# Designing a minibinder against a Deinococcus DinB-like domain-containing protein

The target was a DinB-like domain-containing protein from Deinococcus.

Target sequence: MTGEDLALLLDESARDDEASLGAALHRAEGQVPPRVAWLVTHLSVVKREYWTALHAVLDTPLPAPELNLSALCEWEGRTVRTLSAAQLEQTLSHAGRTLTVAALLRLNARHTVWHAGQIAALSNGPRWA

Starting binder: MSLKSFFASQFVDKAIEKATEVAKEDDISPKSVIEAMATLIILVVVYKLSPKQIRKAKKVVDRFVEKYGKSSDSSVRRELAELAEMFKEQLQ

This is the structural model for those sequences.
Amino acid sequence: MTGEDLALLLDESARDDEASLGAALHRAEGQVPPRVAWLVTHLSVVKREYWTALHAVLDTPLPAPELNLSALCEWEGRTVRTLSAAQLEQTLSHAGRTLTVAALLRLNARHTVWHAGQIAALSNGPRWA
Amino acid sequence: MSLKSFFASQFVDKAIEKATEVAKEDDISPKSVIEAMATLIILVVVYKLSPKQIRKAKKVVDRFVEKYGKSSDSSVRRELAELAEMFKEQLQ
Repeated sequence: MTGEDLALLLDESARDDEASLGAALHRAEGQVPPRVAWLVTHLSVVKREYWTALHAVLDTPLPAPELNLSALCEWEGRTVRTLSAAQLEQTLSHAGRTLTVAALLRLNARHTVWHAGQIAALSNGPRWA
Repeated sequence: MSLKSFFASQFVDKAIEKATEVAKEDDISPKSVIEAMATLIILVVVYKLSPKQIRKAKKVVDRFVEKYGKSSDSSVRRELAELAEMFKEQLQ
């Protein structure tokens, strides 16, 4: 996968009309149990942990500490587009596993969609289509 | 369209005003207070809030804590305290 392909994956995980963080939060409108607040906070923390791990290996930028989650998602997409094929092939240790940089970025997008699904399931609003 | 809703300032304003209305009610359930608190946390974490929106959100949180921080139900007090601390942490 190229940096552009990974950026698209991250952008979709955050902002696609379906099966995304944005779609799940829009559907949660009017019903917001406390678990949803924890999930969005958790997403922000874990995303920053991924970029800290990438920074340690690649000296990539770190997101500004004041970025809210929506701005962080946009920043991720822009930042991933700057990564070379060589950088994406480098490996790192994360949570006791050896991953490529590309694999960690795919995990970032997958983790976002995973929790978007949990947010949608916790909402009293209409379920999926 | 969904992207515009995700970042729309009008959505944020409506959510804060709804939480404000909840804070003014005399016989509101603890569940409604907790959900309004959770909504305010999500707004601060996820969206770009103006200084005015942040001030309004802080006022609503303070009113919830003042009004319901002395609830006879210890589980309500604990959950409100946790949510209030969570809200405060997001503003640092």

All structures and binding effects here were predicted by computation, and none was measured.

## Round 1: K4F

Binder K4, in helix 1, had no steady contact with the target. With phenylalanine there, predicted binding was essentially unchanged. The ring packed against target R15 and S70, but these added contacts brought no evident benefit. The starting design remained the incumbent, the best design so far.

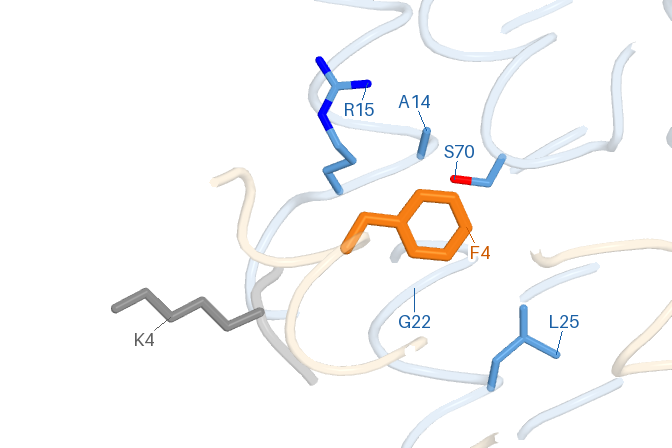
K4F near target R15, G22 and S70, with the old binder laid onto the new pose, the old side chain gray, the new one orange and target residues blue. Each close-up shows one of several predicted models, with close polar atoms joined by dashes; the text follows the consensus of the predictions, so the two can differ.

## Round 2: I41V

Binder I41, in helix 2, rested against target A37. The valine variant was a better predicted binder and became the incumbent. V41 kept that contact, and binder A38 now packed against target P34. Removing one carbon may have let the helix settle closer.

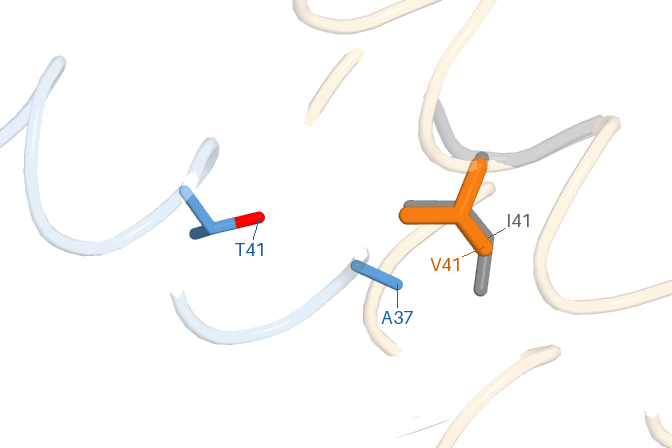
I41V beside target A37 and T41.

## Round 3: A15M/K48S

Binder A15, in helix 1, made no steady contact, and K48, in the loop after helix 2, grazed target N68. Predicted binding improved, and both mutations were carried forward.

M15 packed against target E29, and S48 hydrogen-bonded to target N68. Binder K14 gained a salt bridge to target E29, and binder K18 a hydrogen bond to its backbone. Binder F11 moved from target E29 to H26, while binder A38 lost its packing against target P34. The new polar contacts probably helped, although this round could not apportion credit between the mutations.

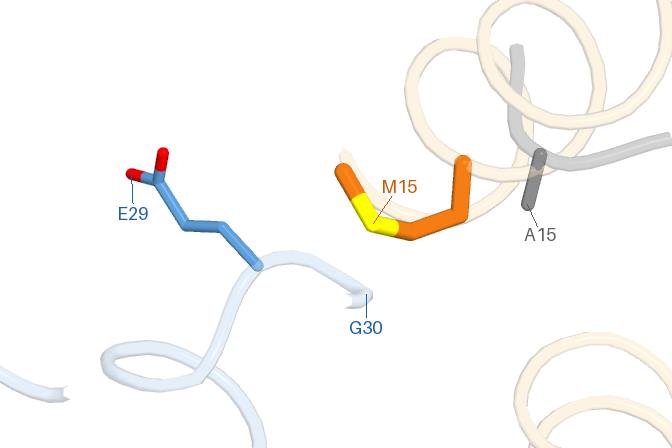
A15M beside target E29 and G30.

## Round 4: K18Y/Y47H/E79Y

Binder K18 hydrogen-bonded to the target E29 backbone, loop residue Y47 hydrogen-bonded to target H26, and E79, in helix 4, brushed target P34. Predicted binding was far weaker, so the incumbent stayed. No reliable pose emerged. Disturbing both hydrogen bonds was a plausible but untested cause.

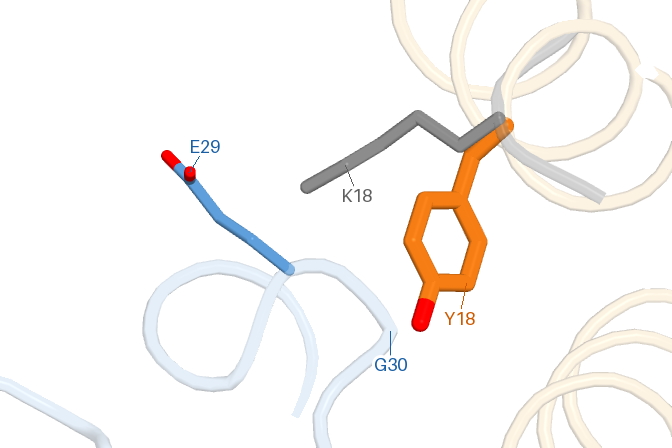
K18Y near target E29 and G30, with the variant laid onto the earlier pose.

## Round 5: E35W/L83Y

Binder E35, in helix 2, lay against target Q31 and V32, and L83, in helix 4, against target P34. The predicted effect was strongly negative, and the pair was discarded.

W35 spread over target Q31, P33, P34 and P126 to W128. Y83 hydrogen-bonded to the target P34 backbone and touched A37. However, binder K14 and K18 lost their bonds to target E29, and binder T39 lost its hydrogen bond to target G30. The bulky rings apparently gained surface at the expense of polar contacts.

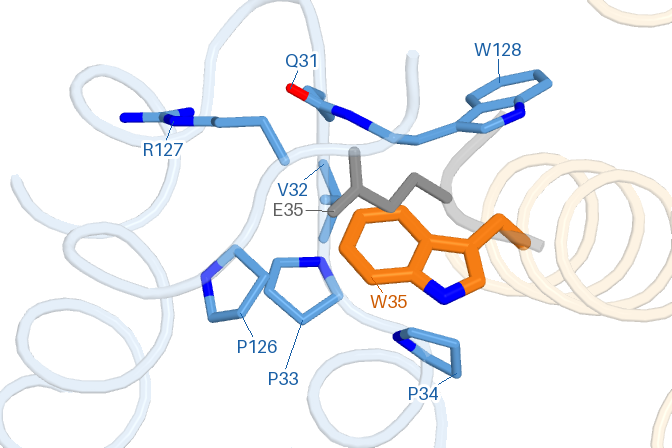
E35W among target Q31 to P34 and P126 to W128.

## Round 6: F6I/M15Y/S48N

Binder F6, in helix 1, covered target R15, L21, G22 and S70; M15 touched target E29; and S48 hydrogen-bonded to target N68. This variant scored below the incumbent in predicted binding and was dropped.

I6 touched target G22 and H26, Y15 still met E29, and N48 only grazed N68. Binder K14 and K18 again lost their bonds to target E29, suggesting that filling position 15 did not by itself secure them.

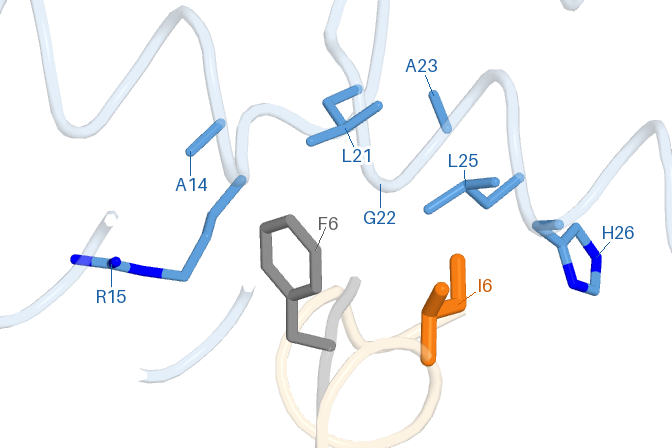
F6I near target R15, L21, G22 and H26.

## Round 7: T39R/V45R/E79K

In binder helix 2, T39 hydrogen-bonded to the target G30 backbone, while V45 packed against target V40 and shared a backbone hydrogen bond with L69. Binder E79 brushed target P34. Predicted binding was reduced, and the incumbent stood.

The pose moved. R39 lost the bond to target G30, and K79 grazed target W38. R45 kept its backbone bond but exchanged target V40 for a hydrogen bond to T41. Long, charged side chains probably suited these close-packed sites poorly.

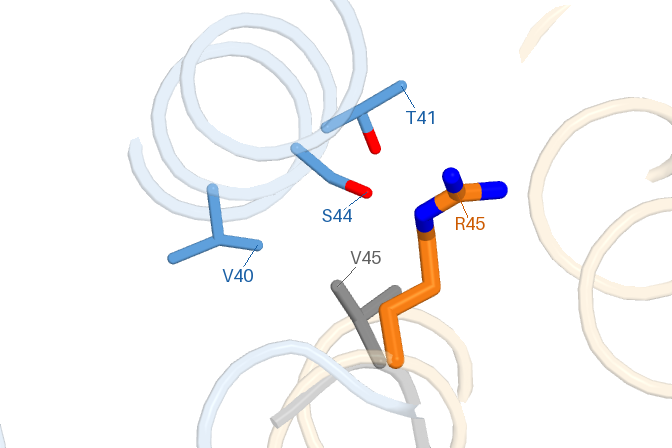
V45R near target V40, T41 and S44.

## Round 8: L3I

Binder L3, in helix 1, packed against target R15. The mutation left predicted binding about the same and was not kept. I3 made no steady contact, and binder F6 lost target R15 and G22, but binder K4 now packed against R15 and hydrogen-bonded to its backbone. The changes may have offset each other.

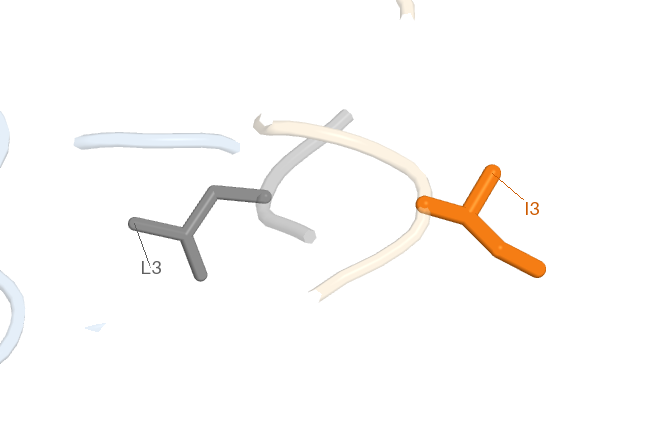
L3I, with the old binder laid onto the new pose and no target residue close enough to draw.

## Round 9: S5G/A38V/Y47F

The backbone of binder S5 and the side chain of Y47 each hydrogen-bonded to target H26, while binder A38 lightly touched target V32, P33, P34 and A37. The result was a much poorer predicted binder and was rejected.

V38 packed against target V32 to P34, but both bonds to H26 disappeared. Phenylalanine lacks tyrosine's hydroxyl, and glycine can loosen a helix, so either could have contributed, as could crowding by valine.

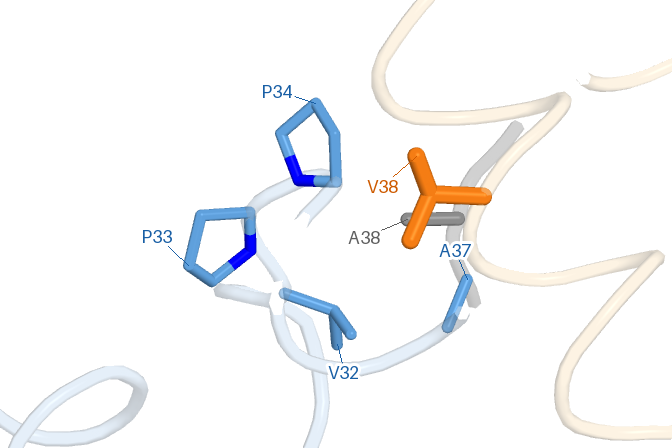
A38V beside target V32, P33, P34 and A37.

## Round 10: L3R/S5T/K18Y

Binder L3 touched target R15, while S5 and K18 hydrogen-bonded to target H26 and E29, respectively. Predicted binding fell sharply, leaving the incumbent in place. No dependable pose was found, so contacts could not explain the loss. K18Y, shared with round 4, was a suspect but was never tested alone.

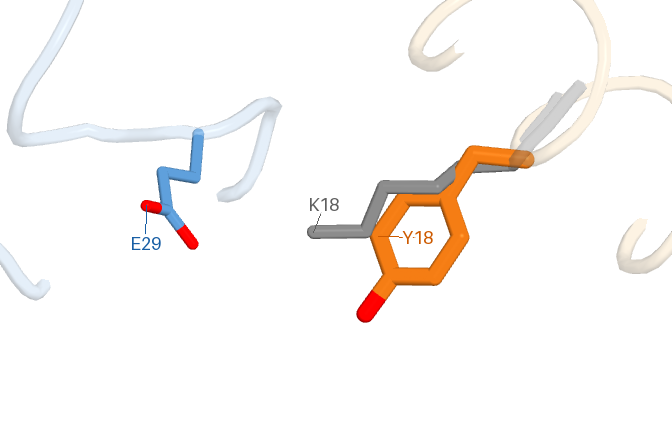
K18Y near target E29, with the variant laid onto the earlier pose.

## Round 11: F6T/I34L/Y47D

Binder F6 covered the patch around target G22, I34 in helix 2 packed against target P34, and Y47 bonded to target H26. The variant scored far below the incumbent in predicted binding and was set aside.

In a shifted pose, T6, L34 and D47 only grazed target S70, P34 and N68, respectively. Replacing the aromatic rings with short polar groups probably removed both packing and reach.

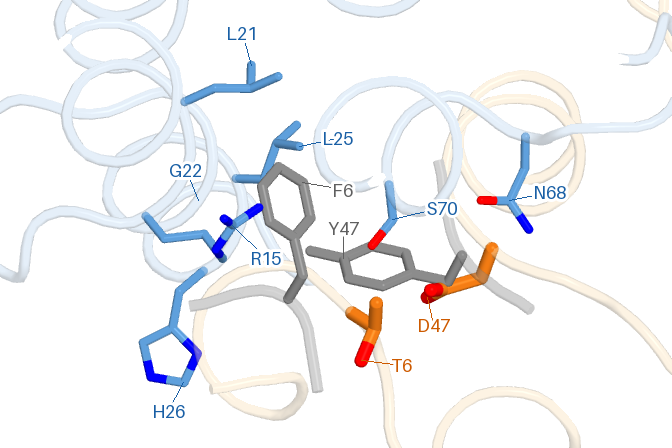
F6T and Y47D near target G22, H26, N68 and S70.

## Round 12: K4R/F11Q/K18S

In the incumbent, binder K4 formed a salt bridge with target D17, F11 packed against target H26, and K18 bonded to the target E29 backbone. Predicted binding was much weaker, and nothing was retained.

R4 and S18 made no steady contacts, and Q11 scarcely reached target H26. Binder K14 and M15 also lost target E29, suggesting that helix 1's contacts depended on one another.

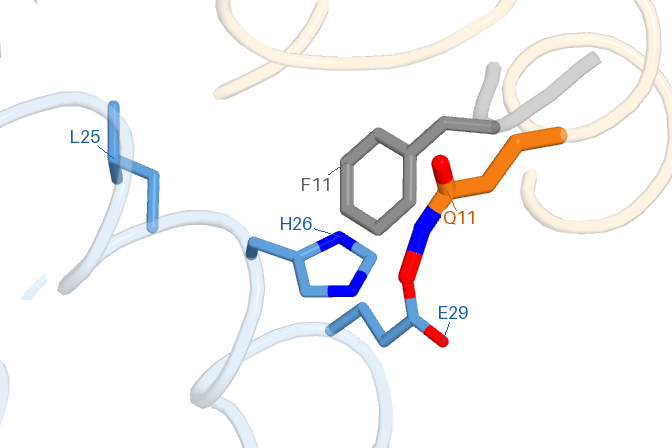
F11Q near target L25, H26 and E29.

## Round 13: M15A

Binder M15 packed against target E29. Restoring the original alanine had a negative predicted effect, so methionine stayed.

A15 made no steady contact, and binder K14 and K18 lost their bonds to target E29. Because S48 was still present, this isolated a contribution from methionine, whose flexible side chain probably helped position the lysines against the target loop.

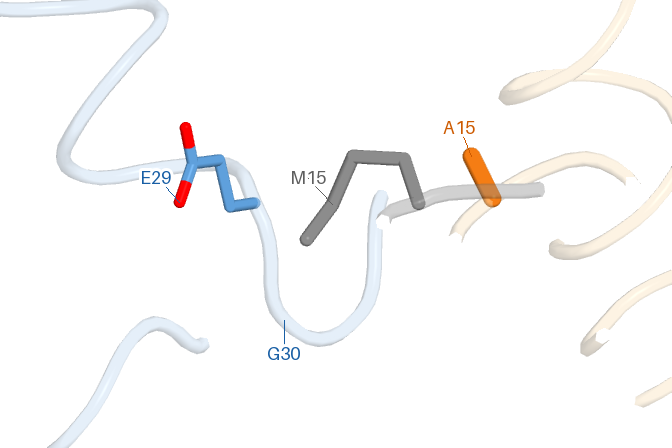
M15A beside target E29 and G30.

## Round 14: F6W/V46L/Y47D

Binder F6 lay on the patch around target G22, and Y47 bonded to target H26. Binder V46, ending helix 2, packed against target L25, V40 and L69 and shared a backbone hydrogen bond with S70. The predicted effect was severely negative, and the incumbent held. Without a trustworthy pose, crowding by the larger residues could not be distinguished from loss of the tyrosine.

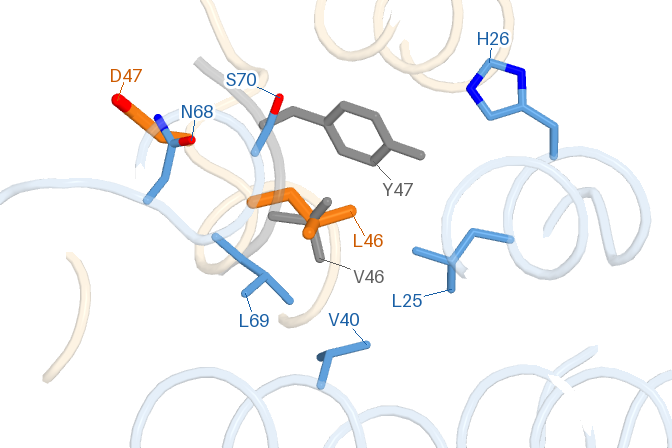
V46L and Y47D near target L25, H26, V40 and L69, with the variant laid onto the earlier pose.

## Round 15: Y47V

Binder Y47 hydrogen-bonded to target H26. Valine alone made a far poorer predicted binder and was not adopted.

V47 merely brushed target N68, and the pose shifted, with binder F11 leaving target H26 and binder K14 and M15 losing target E29. Tyrosine probably anchored the pose through its long ring and hydroxyl, consistent with the losses in variants carrying histidine, phenylalanine or aspartate there.

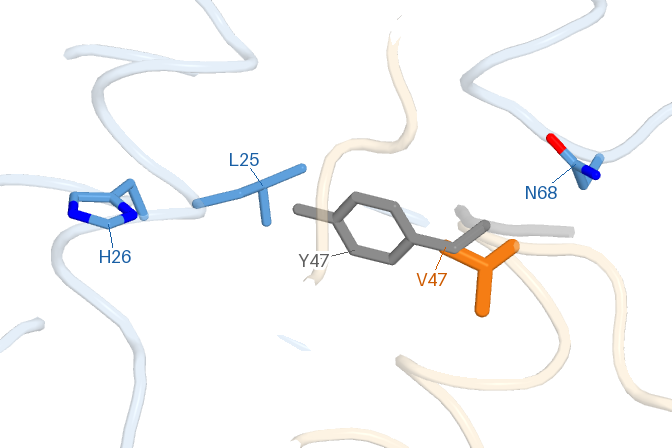
Y47V near target L25, H26 and N68.

## Round 16: T39N

Binder T39 packed against target G30 and hydrogen-bonded to its backbone. With asparagine, predicted binding was weaker, so threonine remained. N39 kept the packing but lost the bond, which arginine had also failed to make. Threonine's short side chain apparently held its hydroxyl at a suitable distance.

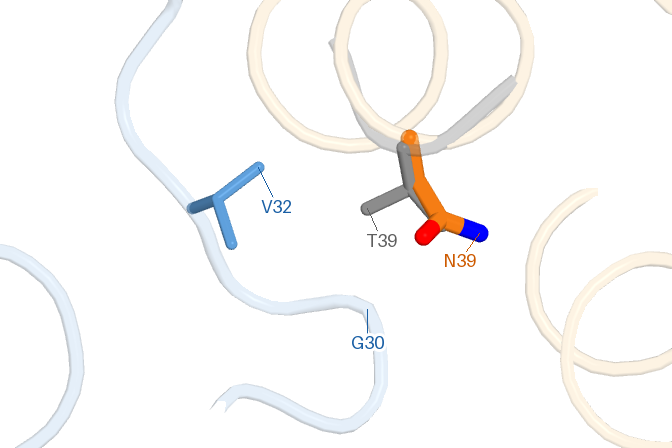
T39N beside target G30 and V32.

## Round 17: K4N/K18E

Binder K4 paired with target D17, and K18 bonded to the target E29 backbone. Predicted binding was greatly reduced, and both mutations were dropped.

The pose shifted, N4 grazed target R15, and E18 had no steady partner. Glutamate cannot replace lysine as a hydrogen-bond donor and may have been repelled by target E29, although its effect was not isolated.

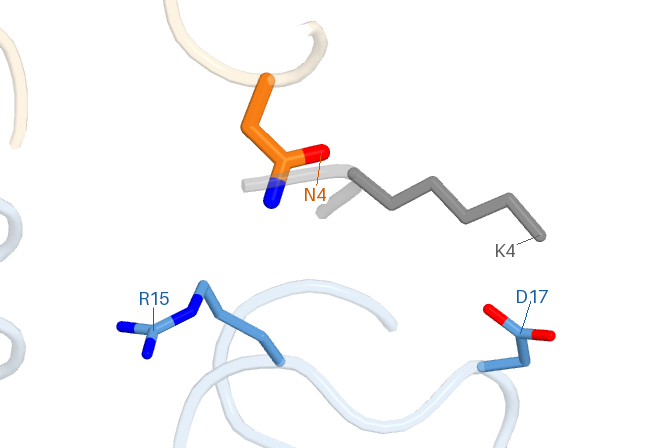
K4N near target R15 and D17.

## Round 18: F6G/E35S/A38D

Binder F6 covered the patch around target G22, E35 touched target Q31 and V32, and A38 lay lightly against target V32 to P34 and A37. Predicted binding dropped far below that of the incumbent, which was retained. No credible pose resulted. Removing a ring and placing a charge against a nonpolar surface were both possible causes.

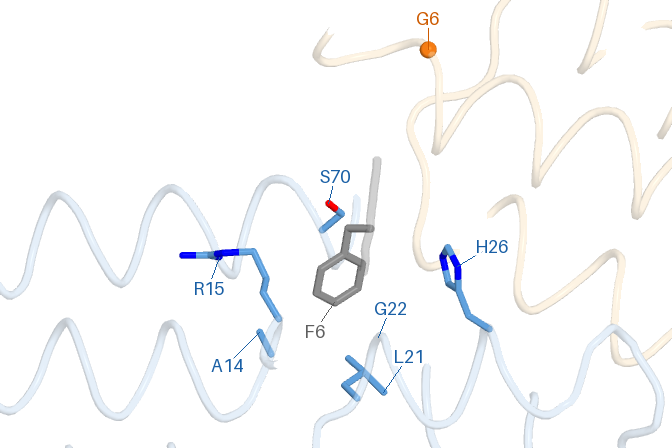
F6G near target R15, L21, G22 and S70, with the variant laid onto the earlier pose.

## Round 19: K4F/E35N/I42V

Binder K4 paired with target D17, E35 touched target Q31 and V32, and I42, in helix 2, packed against target L25, V32, V36 and A37. Predicted binding was stronger, and this variant became the incumbent.

In a shifted pose, F4 covered target R15, G22, H26 and S70, taking over R15 and G22 from binder F6. N35 kept target V32, and V42 kept V36 and A37. Binder A36 gained target Q31, A38 regained target P34, and T39 bonded to the target V32 backbone, while M15 left target E29.

The smaller helix 2 residues may have allowed a closer fit. K4F had been neutral in round 1, so any benefit from it probably depended on other mutations.

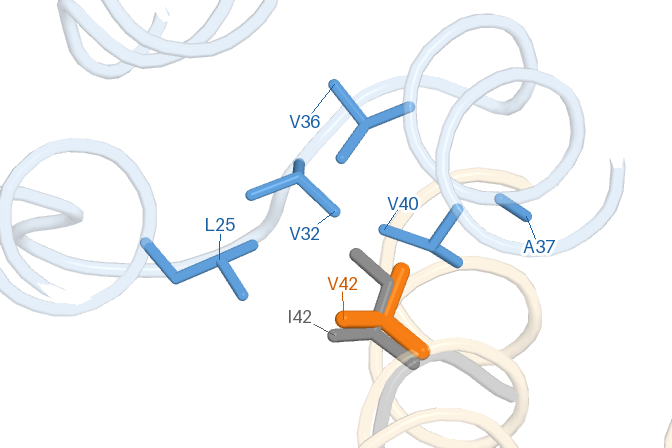
I42V among target L25, V32, V36, A37 and V40.

## The best design

The round 19 design, carrying K4F/A15M/E35N/I41V/I42V/K48S, was the best overall. It was a far better predicted binder than the start, with a confidently modelled interface.

Final binder: MSLFSFFASQFVDKMIEKATEVAKEDDISPKSVINAMATLVVLVVVYSLSPKQIRKAKKVVDRFVEKYGKSSDSSVRRELAELAEMFKEQLQ

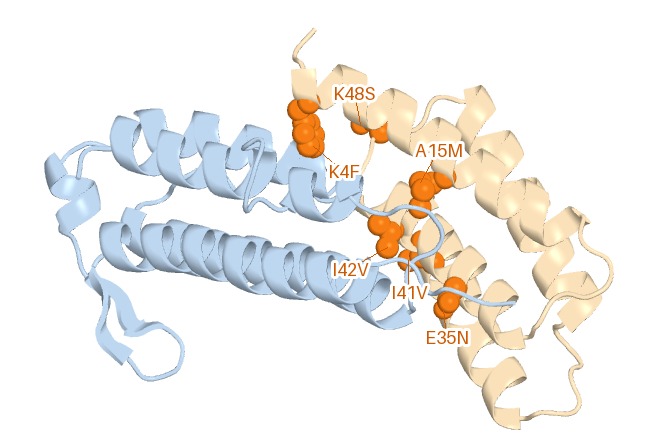
The whole final complex, with the target pale blue, the binder pale orange and side chains changed from the start as orange spheres.

## What the predictions favored

Along binder helix 2, the predictions favored compact side chains: alanine at 38 and valines at 41, 42, 45 and 46, facing target L25, P34, V36, A37 and V40. Backbone hydrogen bonds joined binder 45 and 46 to target L69 and S70. Binder I34 and M86 added nonpolar packing against target P34 and A37.

Helix 1 did best with phenylalanine over target R15 and G22, ultimately from position 4, another at 11 against target H26, and methionine at 15 beside target E29 and G30.

Well-placed hydrogen bonds completed the interface: binder Y47 to target H26, binder T39 and K18 to the target backbone between E29 and V32, and binder S48 to target N68. Single mutations supported Y47 most strongly, along with M15, T39 and V41; evidence elsewhere came largely from combined mutations.

The predictions argued against replacing Y47 or T39 and, less directly, against replacing K18 or adding bulk or charge to the contact face of helix 2. Extra packing did not pay when the polar anchors were lost.